Side-chain swaps in a nanobody against a single-stranded DNA-binding protein

The starting design is a 124-residue nanobody that lays all three CDR loops across the strands of its target, a single-stranded DNA-binding protein from Rhodobacterales.

Target: MNTFTFTGRVVADHDGVRQVGDNKVLNFRVASDVGFSNHKSTLWLSCALWNKRAEALAPMLSKGQFVAISGELSQREYEKDGQTRTALEVRVGEVDLGPKVQGGSQQPTSSGGQVDDEVPF

Starting design: DVQLVESGGGLVQPGGSLRLSCAYSGSIYDIRYLDWYRQAPGKERELVAGIANYFFGPADSTNYADSVKGRFTISRDSAKNTVYLQMNSLKPEDTAVYYCNAIVDTPFSLITYWGQGTQVTVSS

A model of the two together, with the target as the first chain:
């Protein structure tokens, strides 16, 4: 069983929905704070949201957006500055959005899991 | 840094075929997208074909521009660190410089790398 559940905030605007074969993906990045007052760190998570939910949630997953996510965790290596580093990746299963901070009306909560869990792979 | 070297360009008659190669450094699993773009004189650079690499991703990870579907095929040979673009039924409008492009997905940003390009000319 691979289930990873976390809360965090979107750290940058995404680059929009991209085609992958017959599928669509939205890549977005989340910072999740962990630990307590004198021992804190941040997990940097590269999230992928697929298909109908990618299209539906793209307008809402902007920088600063609070997210609660459940999905599948994996890791990948990459090279930077001559060093091998690790990227933490999440295939988003369920996502809940919090109230929009500042600037007016609360956005309707749109969980990708409640819209449809159509993942053909 | 990802290094990309294209090869295989040349002059070909309409209806002919060429195979482009893009040699890349490092592991394909470290490269989120490995794509072919092209740029004709006086035009903007456009996507031709690409491969996406996701751990939890679809079996078919390729995509093509509508103008090349059915004629071009992107493939990879991970043992040789090479991605190929097989171009069949070439037309004069396929004349362009073809570029290999790699996108590395880091926790903080996407990093884009470009090759130097290889010329493809389709002419009688």
């Amino acid at each position: 069983m691979n289930t990873f559940t976390f809360t965090g905030r979107v750290v940058a605007d995404h680059d929009g929905v991209r085609q992958v074969g017959d599928n669509k993906v939205l890549n977005f990045r989340v910072a999740s704070d962990v630990g307590f007052s004198n021992h804190k760190s941040t997990l940097w998570l590269s999230c992928a949201l697929w298909n109908k939910r990618a299209e539906a949630l793209a307008p809402m997953l902007s920088k600063g957006q609070f997210v609660a996510i459940s999905g599948e965790l994996s890791q990948r290596e990459y090279e930077k500055d001559g060093q091998t580093r690790t990227a933490l990746e999440v295939r988003v299963g369920e996502v809940d959005l919090g109230p929009k901070v500042q600037g007016g009306s609360q956005q309707p909560t749109s969980s990708g899991g409640q819209v449809d869990d159509e993942v053909p792979f | 840094d990802v290094q990309l070297v294209e090869s295989g360009g040349g002059l070909v008659q309409p209806g002919g075929s060429l195979r482009l190669s893009c040699a890349y450094s490092g592991s394909i699993y470290d490269i989120r997208y490995l794509d072919w773009y092209r740029q004709a004189p006086g035009k903007e650079r456009e996507l031709v074909a690409g491969i996406a690499n996701y751990f939890f991703g679809p079996a078919d990870s390729t995509n093509y521009a509508d103008s090349v579907k059915g004629r071009f095929t992107i493939s990879r040979d991970s043992a040789k660190n090479t991605v190929y673009l097989q171009m069949n039924s070439l037309k004069p409008e396929d004349t362009a410089v073809y570029y290999c492009n790699a996108i590395v997905d880091t926790p903080f940003s996407l990093i884009t790398y470009w090759g130097q390009g290889t010329q493809v000319t389709v002419s009688s």

Numbering is sequential along each chain, and residues are the binder's unless marked as the target's. In CDR1, Arg32 and Asp35 form salt bridges with target Glu89 and Arg18, respectively. CDR2 presents the aromatic run Tyr54, Phe55 and Phe56, while CDR3 reaches target Arg29, Trp44 and Tyr78. All structures and outcomes here are computed, and none is confirmed by experiment.

1. Q: Is the F56L, P107L version a better binder than the starting design? A: No, it is predicted to be far poorer. Leu56 keeps the phenylalanine's partners, but Leu107 gives up the proline's packing against target Trp44, Tyr78 and Ala87. Its neighbours lose contacts too, suggesting a disturbed CDR3, though neither swap is tested alone.

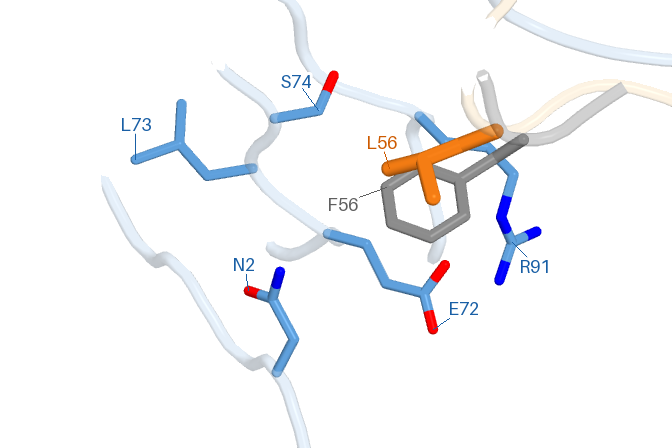
F56L beside target Glu72, Ser74 and Arg91, with the old side chain gray, the new one orange and target residues blue. These views use one predicted model apiece and draw its polar contacts as dashes; only those that persist from model to model count as bonds in the text.

2. Q: Does V104E enhance binding to the target? A: No, predicted binding is about the same. Val104 rests against target Tyr78, whereas the glutamate finds no steady partner. Hydrogen bonds are gained and lost elsewhere, perhaps cancelling out, and the swap is not kept.

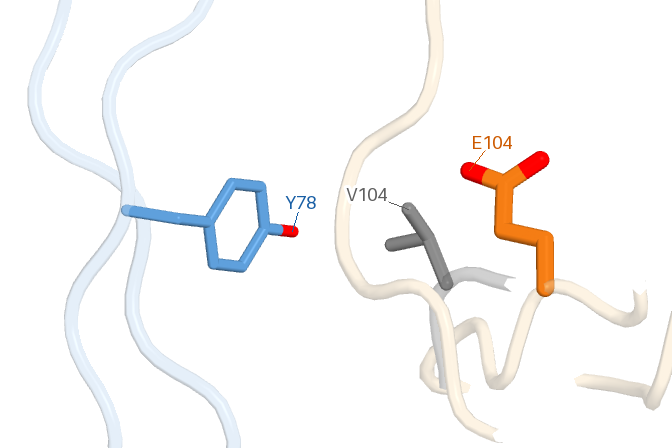
V104E beside target Tyr78.

3. Q: Would ordering F56L with P107F give me a better binder than I have now? A: No, a worse one is predicted. Leu56 again keeps the same partners, while Phe107 trades target Tyr78 and Ala87 for Val11, Arg29, Val30 and Leu45, retaining Trp44. That packing may explain why phenylalanine costs less here than leucine does.

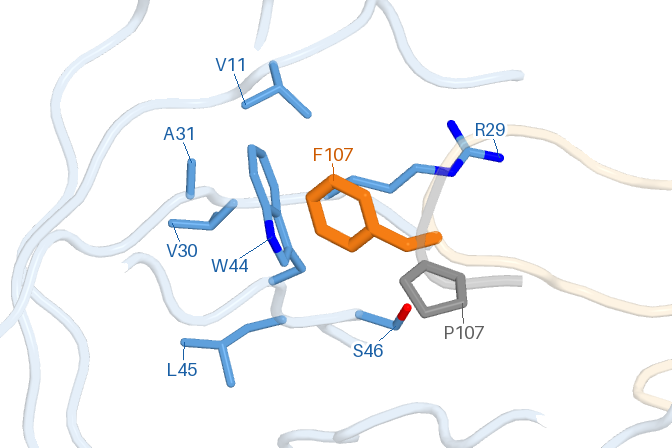
P107F among target Val11, Arg29, Val30, Trp44 and Leu45.

4. Q: Do Y33W and Y54V improve recognition of the target? A: No, modelled recognition worsens greatly. Both tyrosines hydrogen-bond to target Asn27, and Tyr54 also covers target Val25, Ala48 and Trp50. The variant cannot be placed reliably. Valine may be too small for that patch, or tryptophan too bulky at position 33.

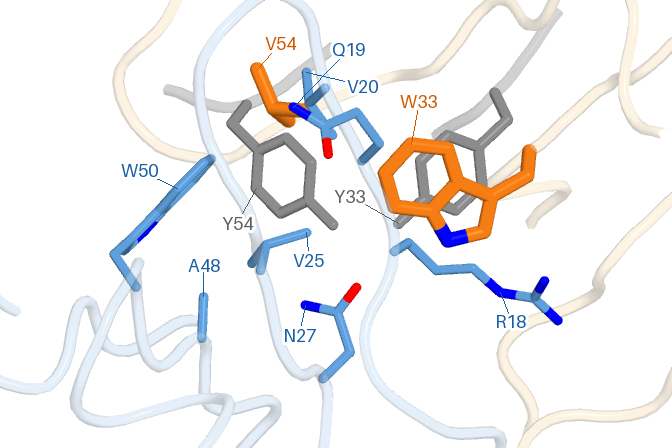
Y54V and Y33W with target Arg18, Val25, Asn27, Ala48 and Trp50.

5. Q: Might Y54E be expected to bind more poorly? A: Yes, much poorer binding is expected. No dependable bound arrangement emerges. The likely reason is that a charged carboxylate replaces an aromatic ring on the nonpolar patch of target Val25, Ala48 and Trp50.

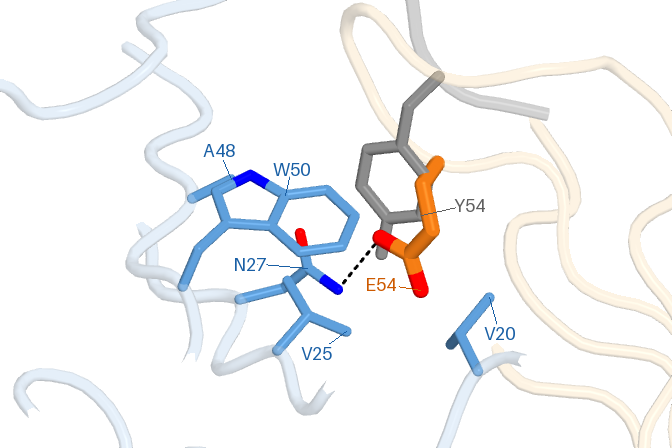
Y54E with target Val25, Asn27, Ala48 and Trp50.

6. Q: Could you check whether the S109G version is a better binder than the best design so far? A: Yes, it is predicted to be better, and the swap is kept. Serine and glycine both only graze the target, so their contacts do not explain the gain. Glycine's flexibility may let the binder settle differently: in CDR1, Ser27 now hydrogen-bonds to target Lys80 and Asp81.

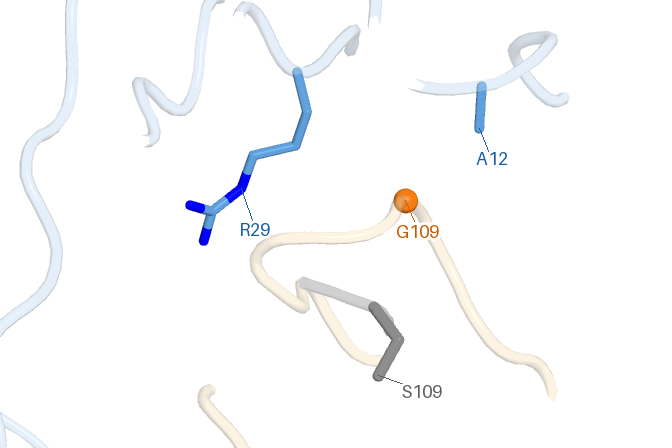
S109G near target Ala12 and Arg29.

7. Q: Does the Y29G, Y54F variant enhance binding? A: Yes, it enhances predicted binding, and both swaps join S109G. Gly29 gives up the tyrosine's packing against target Tyr78 and Lys80. Phe54 loses the hydrogen bond to target Asn27 but covers the same patch and adds target Glu89. The hydroxyl seems dispensable, although neither swap can claim the gain alone.

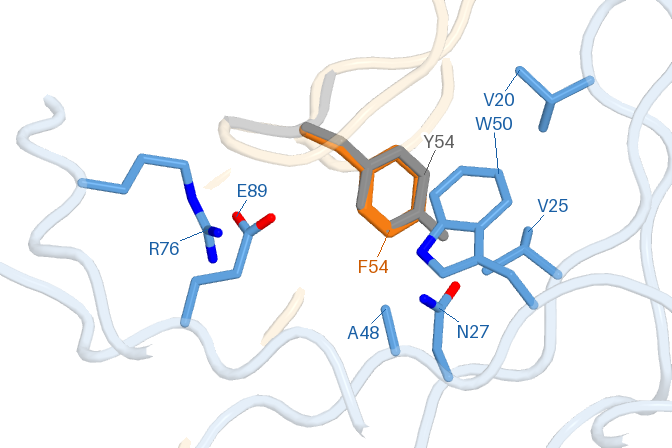
Y54F with target Val25, Asn27, Ala48, Trp50 and Glu89.

8. Q: Would ordering F108L give me a better binder? A: No, a roughly equivalent one is predicted, so Phe108 stays. Its ring lies against target Trp44, while leucine only brushes target Val11 and Ala12. That ring contact apparently contributes little.

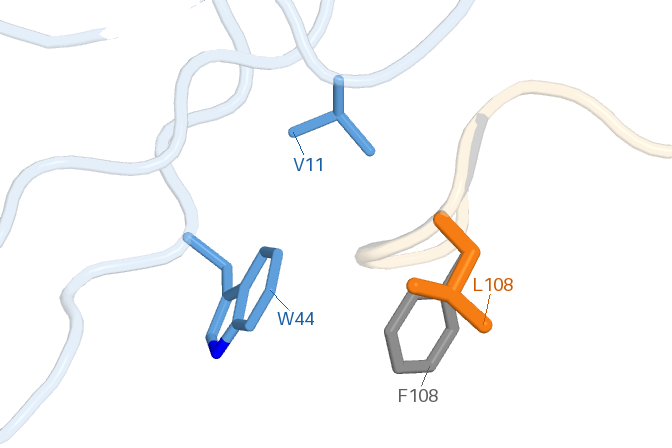
F108L near target Val11 and Trp44.

9. Q: Do I28V, R32K and D105Q improve recognition? A: No, computed recognition worsens sharply. Position 28 has little contact either way. Lys32 keeps the salt bridge to target Glu89 but loses the hydrogen bond to target Ser46. Neutral Gln105 forfeits salt bridges to target Arg29 and Arg76, plausibly the larger cost.

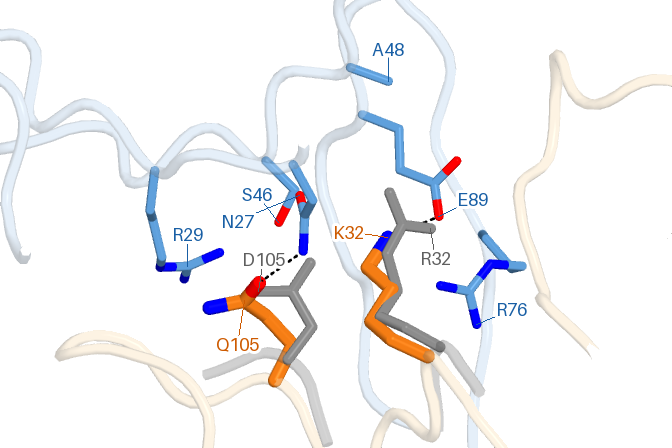
R32K and D105Q with target Asn27, Arg29, Ser46, Arg76 and Glu89.

10. Q: Might the D30N, R32F, F55D design bind more poorly? A: Yes, far poorer binding is expected. Asn30 reduces a salt bridge with target Arg76 to a hydrogen bond. Phe32 cannot pair with the charge of target Glu89, and Asp55 brings another negative charge close to it. Together they probably spoil the charge match.

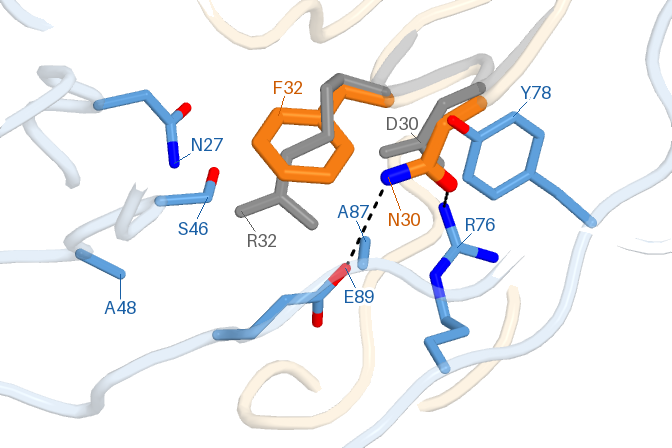
R32F and D30N with target Ser46, Arg76, Tyr78 and Glu89.

11. Q: Is the F54T, D105S, L110W version better than the best design so far? A: No, it is predicted to bind far more poorly, and its placement is uncertain. The swaps remove the ring covering target Trp50 and the acid pairing with target Arg29, and add bulk near target Asp15. Any of these could contribute.

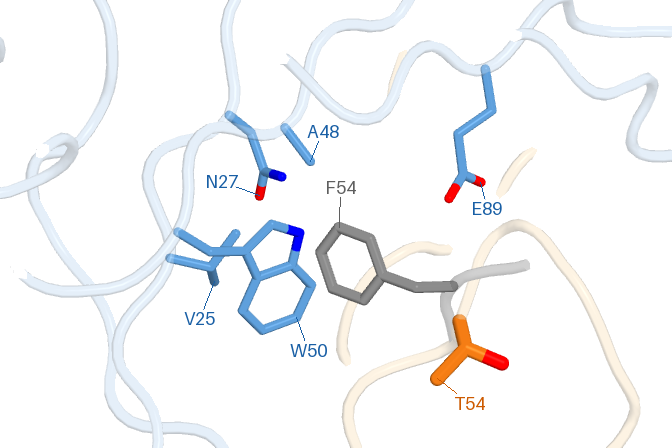
F54T, laid onto the earlier design's pose, with target Val25, Ala48 and Trp50.

12. Q: Does the Y33R, D35E variant enhance binding? A: No, it greatly reduces predicted binding. Tyr33 lies against target Arg18, with which Asp35 forms a salt bridge. The variant has no trustworthy pose, but Arg33 may repel that arginine, and the longer Glu35 may pair with it less well.

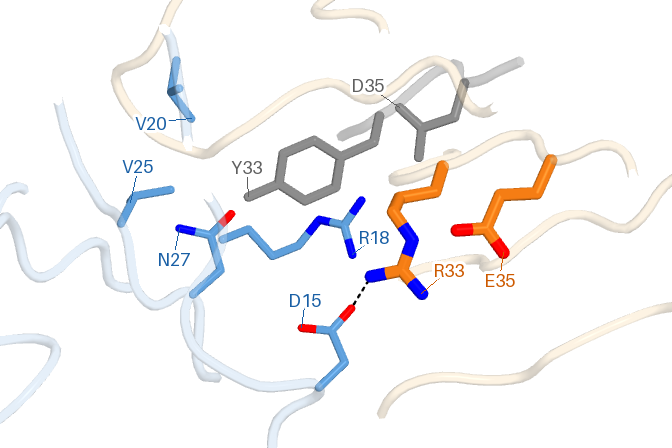
Y33R and D35E with target Asp15, Arg18 and Asn27.

13. Q: Would ordering D30N, F54Y and T112D give me a better binder? A: No, a much worse one is predicted. Asn30 loses the salt bridge to target Arg76, and Asp112 puts an acid where threonine skims target Asp15. Tyr54 regains its hydrogen bond to target Asn27 and is tolerated in earlier designs, so the charge changes seem likelier causes.

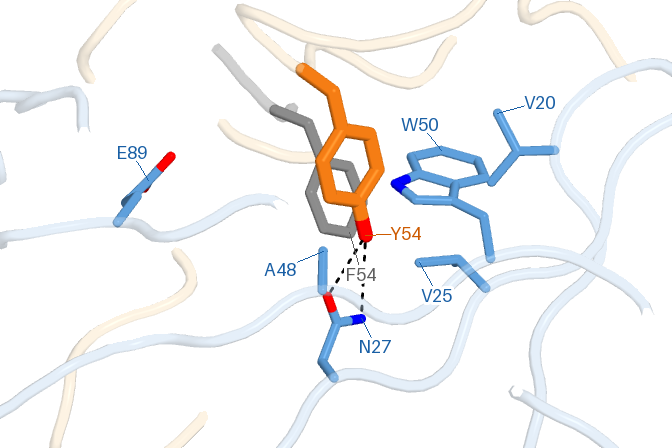
F54Y with target Val25, Asn27, Ala48 and Trp50.

14. Q: Do F55L and D105L confer improved recognition? A: No, modelled recognition is far worse, with no reliable structure to inspect. Phe55 sits against target Ser74, and Asp105 pairs with target Arg29 and Arg76. Leucine cannot replace those salt bridges, though losing the ring may also matter.

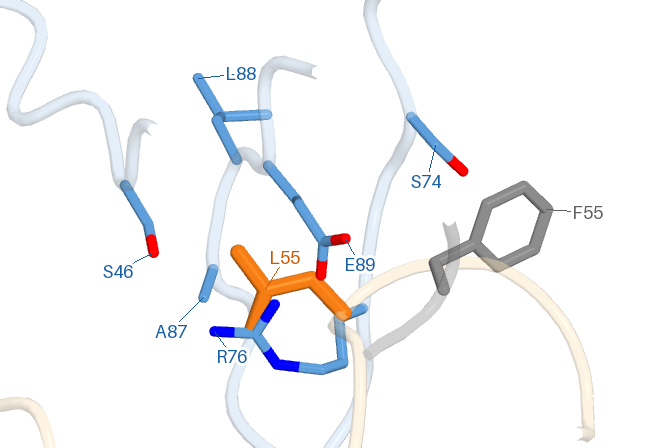
F55L, laid onto the earlier design's pose, with target Ser74, Arg76 and Glu89.

15. Q: Might the V104E, D105E, F108L design bind more poorly? A: No, it is expected to bind better, and all three swaps are kept. Glu104 forms a salt bridge with target Lys80, where valine has no steady contact. Glu105 keeps target Arg29 and Ser46, loses Arg76 and gains a hydrogen bond to target Asn27. Leu108 holds the contact with target Trp44. Since V104E and F108L each change little alone in earlier designs, the gain may come from D105E or from the combination.

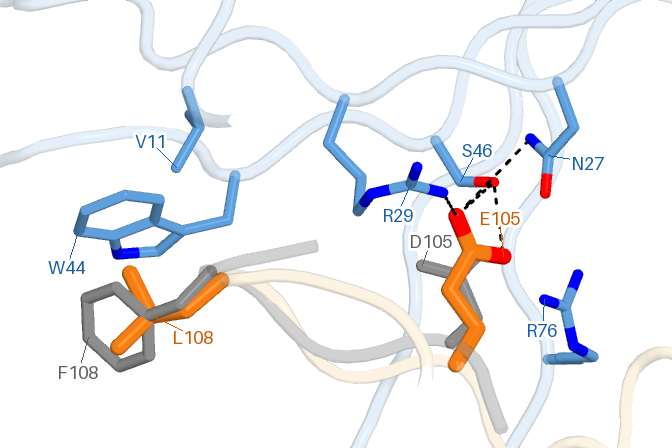
D105E and F108L with target Asn27, Arg29, Trp44 and Ser46.

16. Q: Is the D30N, R32L, F56V version better than the best design so far? A: No, it is predicted to be a poorer binder. Asn30 and Leu32 give up salbridging to target Arg76 and Glu89, respectively. The smaller Val56 meets target Trp50 but no longer covers target Glu72, Leu73 and Ser74. Lost charge pairing and lost packing may both count.

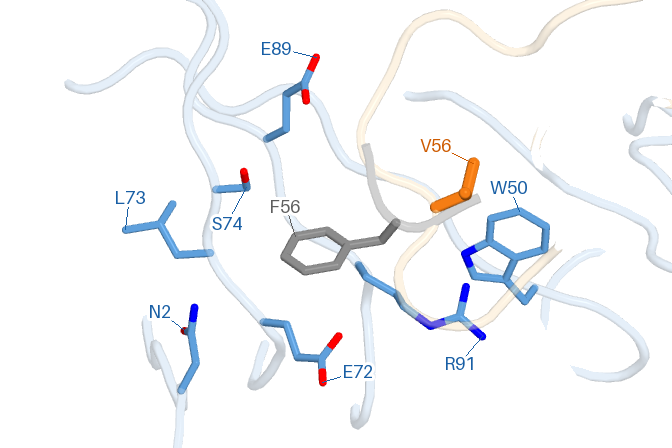
F56V with target Trp50, Glu72, Leu73, Ser74 and Arg91.

The best design overall is design 15, which carries Y29G, Y54F, V104E, D105E, F108L and S109G. It is predicted to bind far better than the start, with a confidently modelled interface.

Final design: DVQLVESGGGLVQPGGSLRLSCAYSGSIGDIRYLDWYRQAPGKERELVAGIANFFFGPADSTNYADSVKGRFTISRDSAKNTVYLQMNSLKPEDTAVYYCNAIEETPLGLITYWGQGTQVTVSS

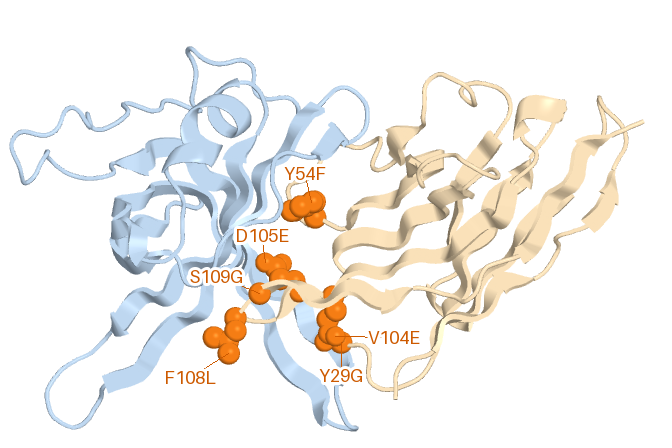
The final complex, with the target pale blue, the binder pale orange and side chains that differ from the start as orange spheres.

The predictions favor an aromatic CDR2 flanked by matched charges. Position 54 suits phenylalanine or tyrosine over target Val25, Ala48 and Trp50, with Phe55 and Phe56 extending the packing around target Ser74. The favored charge pairs are Asp30 with target Arg76, Arg32 with target Glu89, Asp35 with target Arg18, and an acid at 105 with target Arg29. Glu104 adds target Lys80 in the final loop. CDR3 also fares best with Pro107 and Gly109, while position 108 accepts phenylalanine or leucine.

The predictions argue most directly against an acid at position 54. They also disfavor shrinking the CDR2 rings, neutralizing positions 30, 32 or 105, and replacing Tyr33 or Pro107, although that evidence comes from swaps made in combination.